Mutations in an antibody Fv designed against a DUF3168 domain-containing protein

Target sequence: MADLQSALFSRLTTALSGSIGTRAYWSKVPQGAAMPYLRMQTVSDPRPEHLGGYDESRITRVQVDVFSRSYAEARAISESIISAVAQPATVAGVKFGRTKAEGPRDLGEDVEGVGYVHRLSLDLLAEHSLA

Starting Fv: VH: DVQLQESGPSLVKPSQTLSLTCSVTGDSVSSDVWSWIRKFPGNRLEYMGFVGLQGQTYYNPSLKSRISITRDTSKNQYYLDLNSVTTEDTATYYCANDTKYYWGQGTLVTVSA VL: DIVLTQSPATLSVTPGNSVSLSCRASQSISDNLHWYQQKSHESPRLLIKYATELESGIPSRFSGSGSGTDFTLSINSVETEDFGMYFCQQDGGPNQTFGGGTKLEIK

Structure prediction before any mutation:
Amino acid sequence: MADLQSALFSRLTTALSGSIGTRAYWSKVPQGAAMPYLRMQTVSDPRPEHLGGYDESRITRVQVDVFSRSYAEARAISESIISAVAQPATVAGVKFGRTKAEGPRDLGEDVEGVGYVHRLSLDLLAEHSLA
Amino acid sequence: DVQLQESGPSLVKPSQTLSLTCSVTGDSVSSDVWSWIRKFPGNRLEYMGFVGLQGQTYYNPSLKSRISITRDTSKNQYYLDLNSVTTEDTATYYCANDTKYYWGQGTLVTVSA
Amino acid sequence: DIVLTQSPATLSVTPGNSVSLSCRASQSISDNLHWYQQKSHESPRLLIKYATELESGIPSRFSGSGSGTDFTLSINSVETEDFGMYFCQQDGGPNQTFGGGTKLEIK
């Protein structure tokens, strides 16, 4: 099934498999998920009507949060994400254009039962179409 | 069972480049964050920087113009190059892991004419 | 840079007694503080990570407490093998720093 969520999951877990394995989660993270992991959330998905109607391509804003007990690890992963999405690619039936990244923002907090968890938050502006 | 082992020259002349190697066993250099730390005479420790997952680096601002940390994933090693050394760079140099907090045994590097 | 101030610089103790070593941060670092022991000519040995978590293989006579800016390493009933240098480290941001150390020595 070719859609943005599956394609971005595949793209990021392939690039970061050595650190996060397959621990990239859309929206809800399983309780007790091992760190490091990613959480991805769609922030906006507007449809540009000026391109001759709908859907030749569109830009979806996706927030990607990196969670780790180690700041250095979270920083390295966030920079790897930026690098991994910088160039156009076709992944899992989705053609990505140039993806702009904004951030990271440092949004870490204390988590009861765990301790302080570093959270580096990126917004990816993912231009995409079906391949 | 991660082990880190520093190697390189013990004596370097001023203005030259200090080059060290860290050999890693029990984990992959490509899958974690690996750093260099040095201990000066008098026991002051200084974090120098790291190399991470895709080869991304961070350098202590005090060293940024002189430091390079690189890696060779096929040999499971990472490296420190410190340019334009002075006698103030005399220290014991350690490689370390930034997520599990393991350290190598350290290697003393003396900078003298 | 976040300054870590360790006190005392030297602590003399008779084996069997308990001691506490202090590390203070110049600003809050939450629990991003780690304690090490280093004996002469050896690599630093991690004792406590994240202020309170005892590292696997470290004797239970070691414990850590604190959060924010004030941290303590406690050694209950010091043994002769415990003498040496103790350092704290913070890694709550990109610029990691270390304390100046406390030397634990036999009284």

The site is largely helical, comprising Gly18, Ser19 and a stretch from Tyr71 to Ser83. Beside it lie loop residues Arg69 and Ser70 and strand residues including Asp110, Tyr116 and His118. The heavy chain (HC) faces mainly the helices, and the light chain (LC) faces Arg69, Tyr71 and the strands. Residues without an HC or LC prefix belong to the target, and numbering is sequential along each chain.

All structures and binding effects are computed, and none has been tested by experiment. Each design is made from and compared with the reference, the best design up to that point.

1. HC Asp32 to Lys, in CDR-H1, is predicted to stabilize the complex. The aspartate lies near the similarly charged Glu73, whereas the lysine donates a hydrogen bond to the Gly18 backbone. Relief of repulsion and the new bond probably both contribute. Other contacts adjust: HC Leu53 trades Ser19 for Ser80, HC Gln54 loses its bond to Ala15, and LC Tyr50 gains one to the Arg69 backbone. This design becomes the reference.

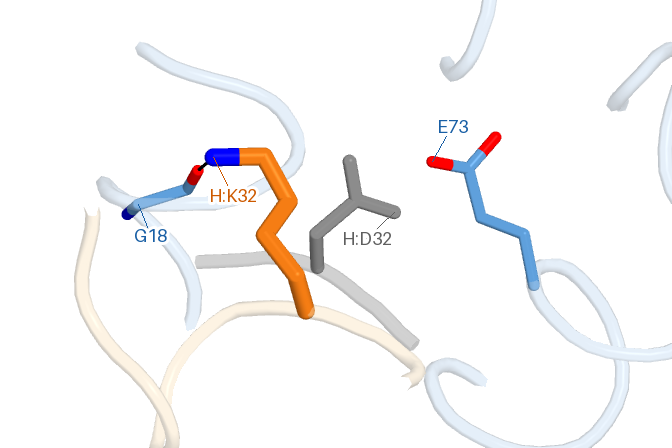
HC Asp32 to Lys beside Gly18 and Glu73, with the old side chain gray, the new one orange and target residues blue. In every panel, a dashed line is a polar contact in that particular model; the text goes by what most predictions agree on, which may be fewer bonds.

2. With HC Asp98 to Met, in CDR-H3, the Fv is predicted to bind far worse. The aspartate hydrogen-bonds to Ser70, although it too sits near Glu73. Methionine makes no stable contact with the target, and packing on Ala72, Ser80 and Gly115 is lost elsewhere. The short polar side chain appears to be worth more than any repulsion it incurs, and HC Asp98 stays.

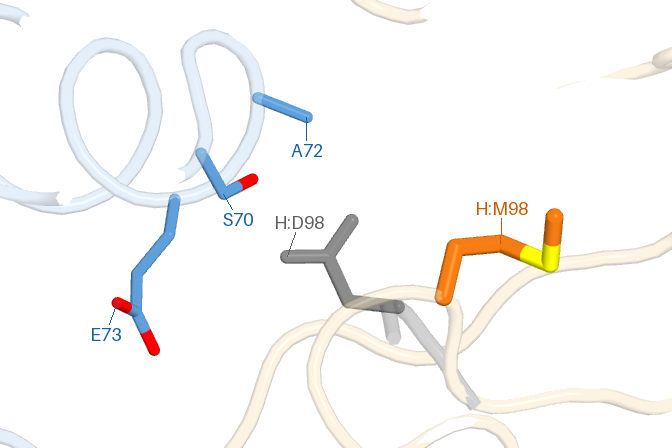
HC Asp98 to Met, shown with Ser70, Ala72 and Glu73.

3. LC Gly92 to Leu, in CDR-L3, is expected to help. Glycine has no side chain and only grazes Tyr71 and His118, while leucine reaches Tyr116 and packs against it. With the other contacts unchanged, the likely benefit is the burial of nonpolar surface against the aromatic ring. LC Leu92 joins HC Lys32 in the reference.

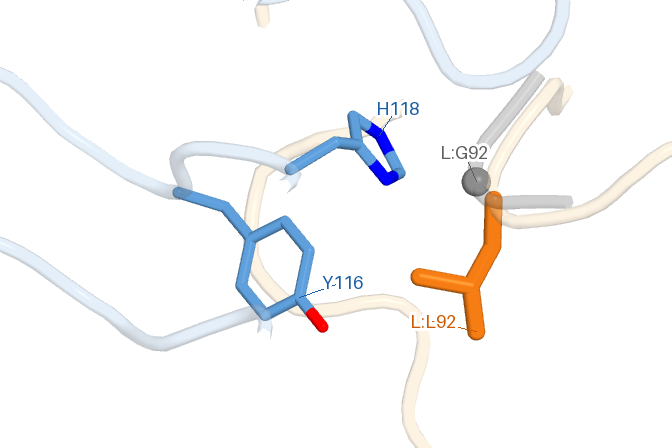
LC Gly92 to Leu, shown with Tyr116 and His118.

4. At the next position, LC Gly93 to Asp is expected to hurt. Both residues merely brush Tyr71, and the only new contact is a bond from HC Gln56 to the Glu79 backbone, so the contacts do not explain the result. The loop may need glycine's flexibility, or an unpaired charge may be costly here. The glycine is retained.

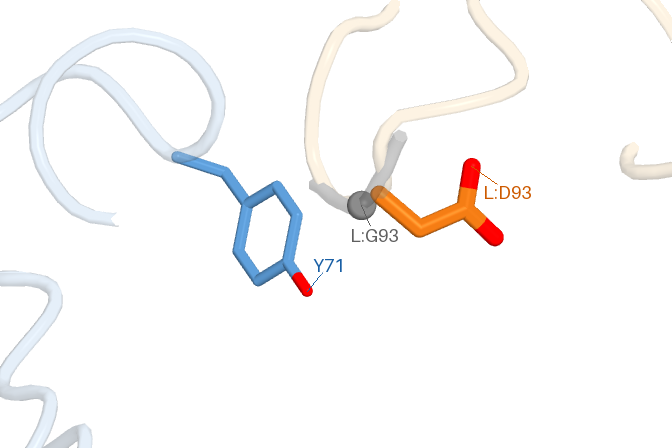
LC Gly93 to Asp next to Tyr71.

5. HC Phe50 to Tyr (CDR-H2) together with LC Ser30 to Asn (CDR-L1) leaves predicted binding about the same. Either ring rests on Ala72, and the added hydroxyl finds no partner on the target. The asparagine still lies against Tyr116 but lacks the serine's hydrogen bond to Asp110, and nearby LC contacts with Gly115, Arg69 and Tyr116 are lost. The pair seems tolerated, although the separate effects are unknown. Neither mutation is kept.

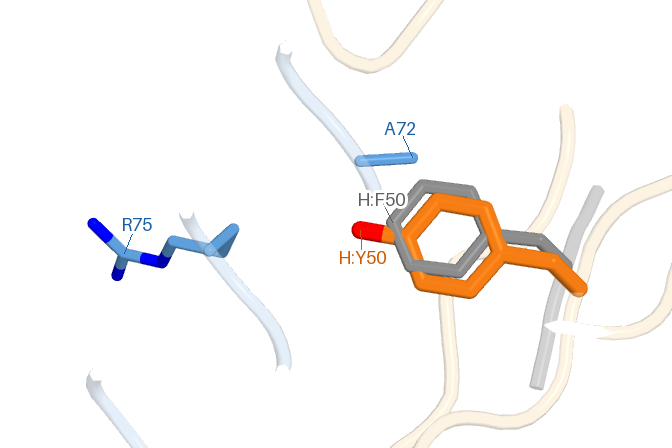
HC Phe50 to Tyr, shown with Ala72 and Arg75.

6. Combining HC Lys32 to Leu with LC Asp31 to Val (CDR-L1) is predicted to destabilize the complex severely. The leucine cannot replace the lysine's bond to Gly18 and has no lasting target contact. The aspartate forms a salt bridge with Arg69, packs on Gly115 and bonds to the Tyr116 backbone, whereas valine only skims this patch. HC Asp98 also loses its bond to Ser70. Polar contacts disappear in both chains, so the cost cannot be assigned to either mutation alone. The reference is unchanged.

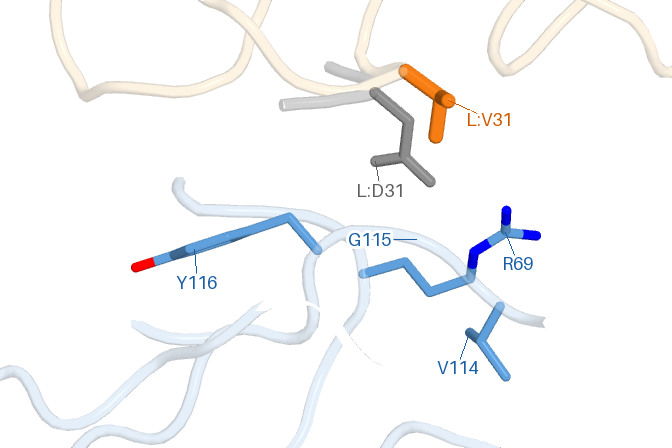
LC Asp31 to Val among Arg69, Val114, Gly115 and Tyr116.

7. The design carrying HC Gly52 to Leu (CDR-H2) and LC Tyr50 to Trp (CDR-L2) is predicted to bind worse. Tryptophan reproduces the tyrosine's packing and backbone bond at Arg69. Leucine adds contact with Arg75 and Ala76, where glycine scarcely reaches Ala76, but HC Leu53 lets go of Ile77 and Ser80, and HC Ser31 of Gly18. The added bulk may push the HC loops off the helices, though a cost from the tryptophan cannot be excluded. Both mutations are dropped.

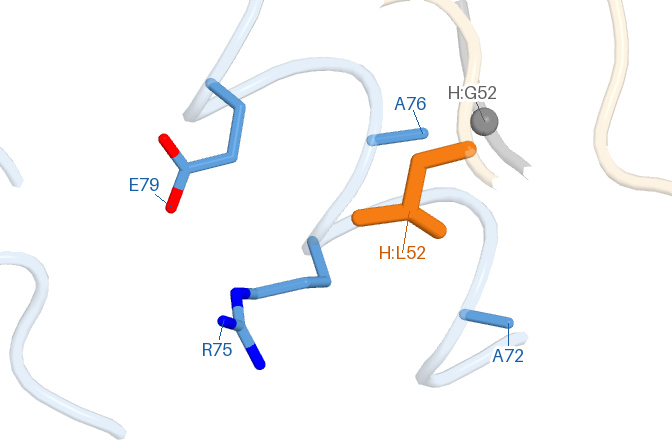
HC Gly52 to Leu, shown with Ala72, Arg75, Ala76 and Glu79.

8. LC Leu92 to Ile makes no appreciable difference to predicted binding. Isoleucine lies against Tyr116 as leucine does, and HC Tyr58 picks up a contact with Arg75. The position seems to need a nonpolar side chain of about this size, whichever way it branches. The reference keeps leucine.

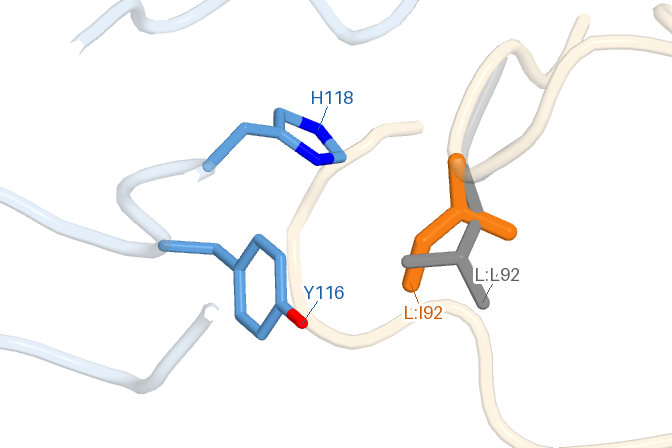
LC Leu92 to Ile near Tyr116 and His118.

9. LC Asp31 to Met is expected to be roughly neutral. The Arg69 salt bridge and the bond to the Tyr116 backbone disappear, and the long, flexible methionine settles along Gly113, Val114 and Gly115. This packing, perhaps with a new bond between the HC Thr57 backbone and Arg75, appears to compensate. The salt bridge is thus replaceable in the model, which cautions against blaming its loss alone for design 6. The aspartate remains.

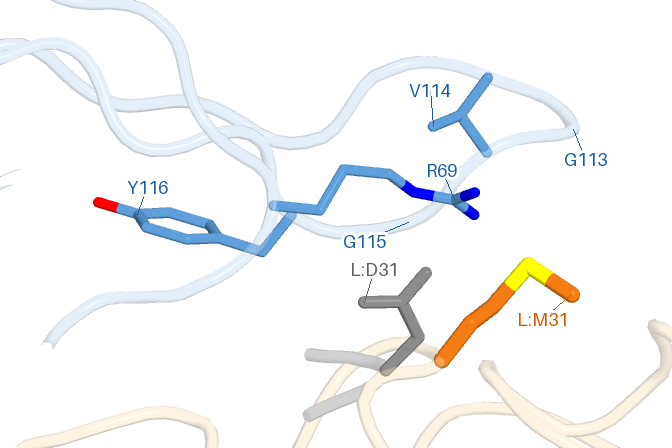
LC Asp31 to Met, shown with Arg69 and the stretch from Gly113 to Tyr116.

10. LC Tyr50 to Ile is predicted to destabilize the complex greatly. Isoleucine still touches Arg69 but cannot hydrogen-bond to its backbone. Across the interface, HC Ser31 and HC Lys32 lose Gly18, and HC Leu53 loses Ala76. Designs 5 and 9 lack the same backbone bond at no evident cost, so that bond is unlikely to be the whole explanation. A flat ring against the arginine may help set the orientation of the entire Fv. The tyrosine is kept.

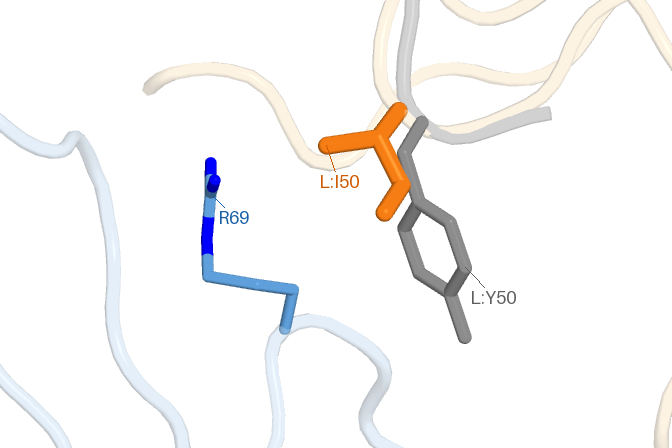
LC Tyr50 to Ile at Arg69, with the earlier binder superposed on the new pose.

11. HC Val33 to Tyr (CDR-H1) with HC Leu53 to Lys (CDR-H2) is expected to hurt badly. In the reference, the valine sits on Ala72 and the leucine covers Ala76, Ile77 and Ser80. The mutant cannot be placed on the target reliably, so its contacts are unknown. A bulky ring may not fit over Ala72, and a charge may suit the largely nonpolar leucine site poorly, but the two are not tested separately. The design is discarded.

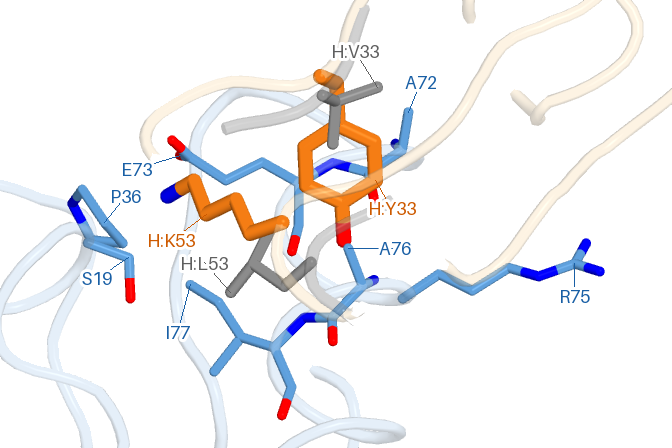
HC Val33 to Tyr and HC Leu53 to Lys near Ala72, Ala76 and Ile77, with the variant superposed on the reference pose.

12. After LC Pro94 to Arg, in CDR-L3, the Fv is predicted to bind worse. Arginine preserves the proline's packing on Tyr71 and adds a hydrogen bond to it, but brings a positive charge close to Arg75. That repulsion, possibly with the loss of proline's rigidity, seems to outweigh the extra bond. Proline stays.

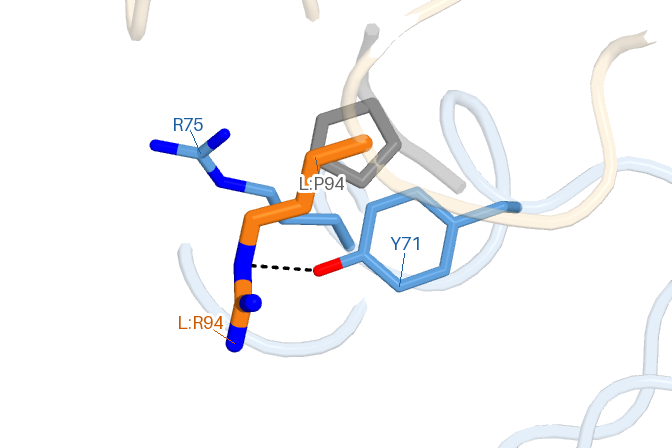
LC Pro94 to Arg, shown with Tyr71 and Arg75.

13. HC Asp98 to His is predicted to destabilize the complex. Histidine packs against Glu73 and hydrogen-bonds to it, giving up the aspartate's bond to Ser70. The expected penalty is smaller than for methionine, which finds no steady partner. Both results suggest that a compact side chain bonded to Ser70 suits this position best, and the aspartate is retained.

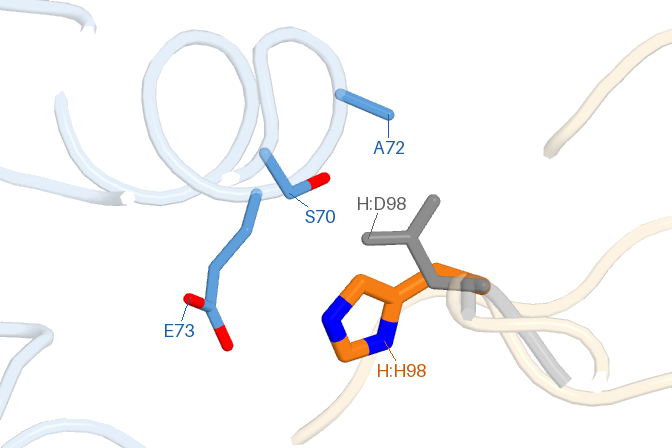
HC Asp98 to His, shown with Ser70, Ala72 and Glu73.

14. With HC Gln54 to Ser and HC Gln56 to Tyr, both in CDR-H2, the Fv is predicted to bind better. The serine still touches Ser80, without the glutamine's hydrogen bond to it or its contact with Ser83. The tyrosine keeps the packing on Glu79 and extends to Arg75, which it both lies against and hydrogen-bonds to. An aromatic ring is well suited to covering such long charged side chains, but the gain can be credited only to the pair. Both mutations enter the reference.

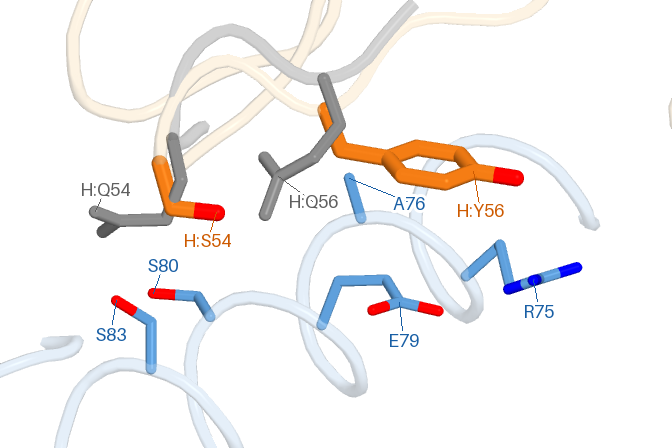
HC Gln54 to Ser and HC Gln56 to Tyr, shown with Arg75, Ala76, Glu79, Ser80 and Ser83.

15. Predicted binding is essentially unchanged by HC Ser31 to Asp, in CDR-H1. Both small side chains rest on Gly18, and the new charge gains no target partner. HC Lys32 loses its bond to Gly18 and HC Leu53 its contact with Ile77, without evident cost. The lysine's value may therefore extend beyond that one bond. The serine is left in place.

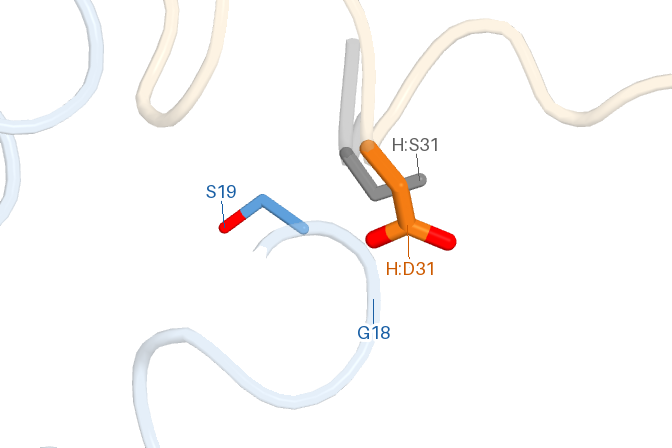
HC Ser31 to Asp beside Gly18 and Ser19.

16. HC Lys32 to Ile is expected to hurt. Isoleucine exchanges the Gly18 bond for packing on Ser19, Glu73 and Ile77, while HC Ser31 loses Gly18 and HC Leu53 loses Ala76 and Ile77. The new packing seems to come at the expense of these neighbors, and the positive charge in the vicinity of Glu73 is also gone. The result agrees with design 6 and suggests that removing the original aspartate is not all the lysine contributes. Lysine is kept.

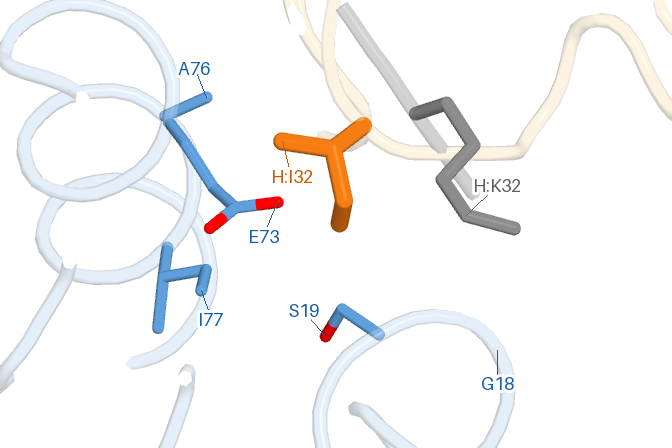
HC Lys32 to Ile, shown with Gly18, Ser19, Glu73, Ala76 and Ile77.

17. HC Phe50 to Leu is expected neither to help nor to hurt. The smaller leucine hardly reaches Ala72, and HC Tyr56 loses its hydrogen bond to Arg75 while gaining contact with Ala76. Together with design 5, this suggests that the position accepts several large, mostly nonpolar residues and contributes little directly. The reference stands.

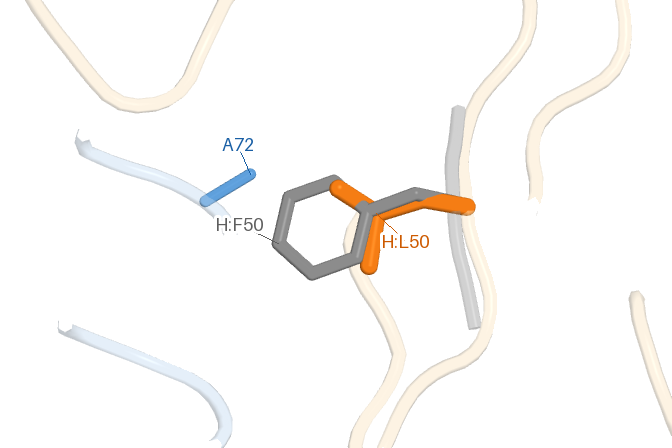
HC Phe50 to Leu next to Ala72.

The best design overall is design 14, which carries HC Asp32 to Lys, HC Gln54 to Ser, HC Gln56 to Tyr and LC Gly92 to Leu. It is predicted to bind far better than the starting Fv, and its interface is modeled with confidence.

Final Fv: VH: DVQLQESGPSLVKPSQTLSLTCSVTGDSVSSKVWSWIRKFPGNRLEYMGFVGLSGYTYYNPSLKSRISITRDTSKNQYYLDLNSVTTEDTATYYCANDTKYYWGQGTLVTVSA VL: DIVLTQSPATLSVTPGNSVSLSCRASQSISDNLHWYQQKSHESPRLLIKYATELESGIPSRFSGSGSGTDFTLSINSVETEDFGMYFCQQDLGPNQTFGGGTKLEIK

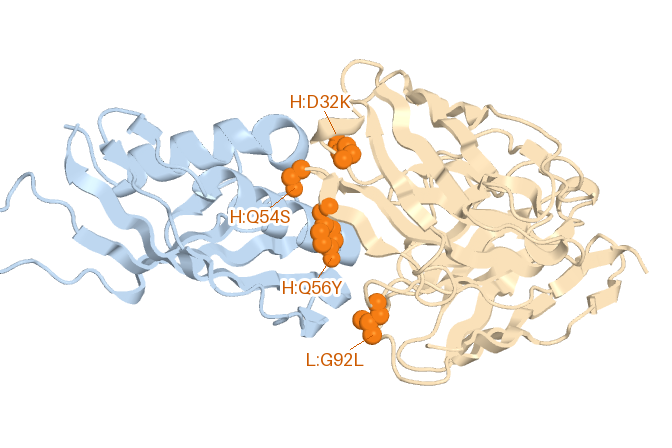
The final complex, with the target pale blue, the binder pale orange and side chains that differ from the start as orange spheres.

On the helical side of this target, the predictions favor lysine at HC 32, near Gly18 and Glu73, and aspartate at HC 98, bonded to Ser70. They also favor serine at HC 54 paired with tyrosine at HC 56, whose ring covers Arg75 and Glu79. HC Val33 and HC Leu53 provide nonpolar contact with Ala72, Ala76 and Ile77 and are best preserved, although they are tested only together. In the light chain, the predictions favor an aromatic ring at LC 50 against Arg69, leucine or isoleucine at LC 92 against Tyr116, and the original LC Gly93 and LC Pro94 by Tyr71. HC 31, HC 50 and LC 31 tolerate some variation.

The choices predicted to weaken binding are an acidic or aliphatic residue at HC 32, methionine or histidine at HC 98, isoleucine at LC 50, aspartate at LC 93 and a positive charge at LC 94 beside Arg75. Extra bulk at HC 33 or HC 52 and a charge at HC 53 are also suspect, on the evidence of paired mutations. New contacts alone are a poor guide, since they can displace neighboring ones or bring like charges together.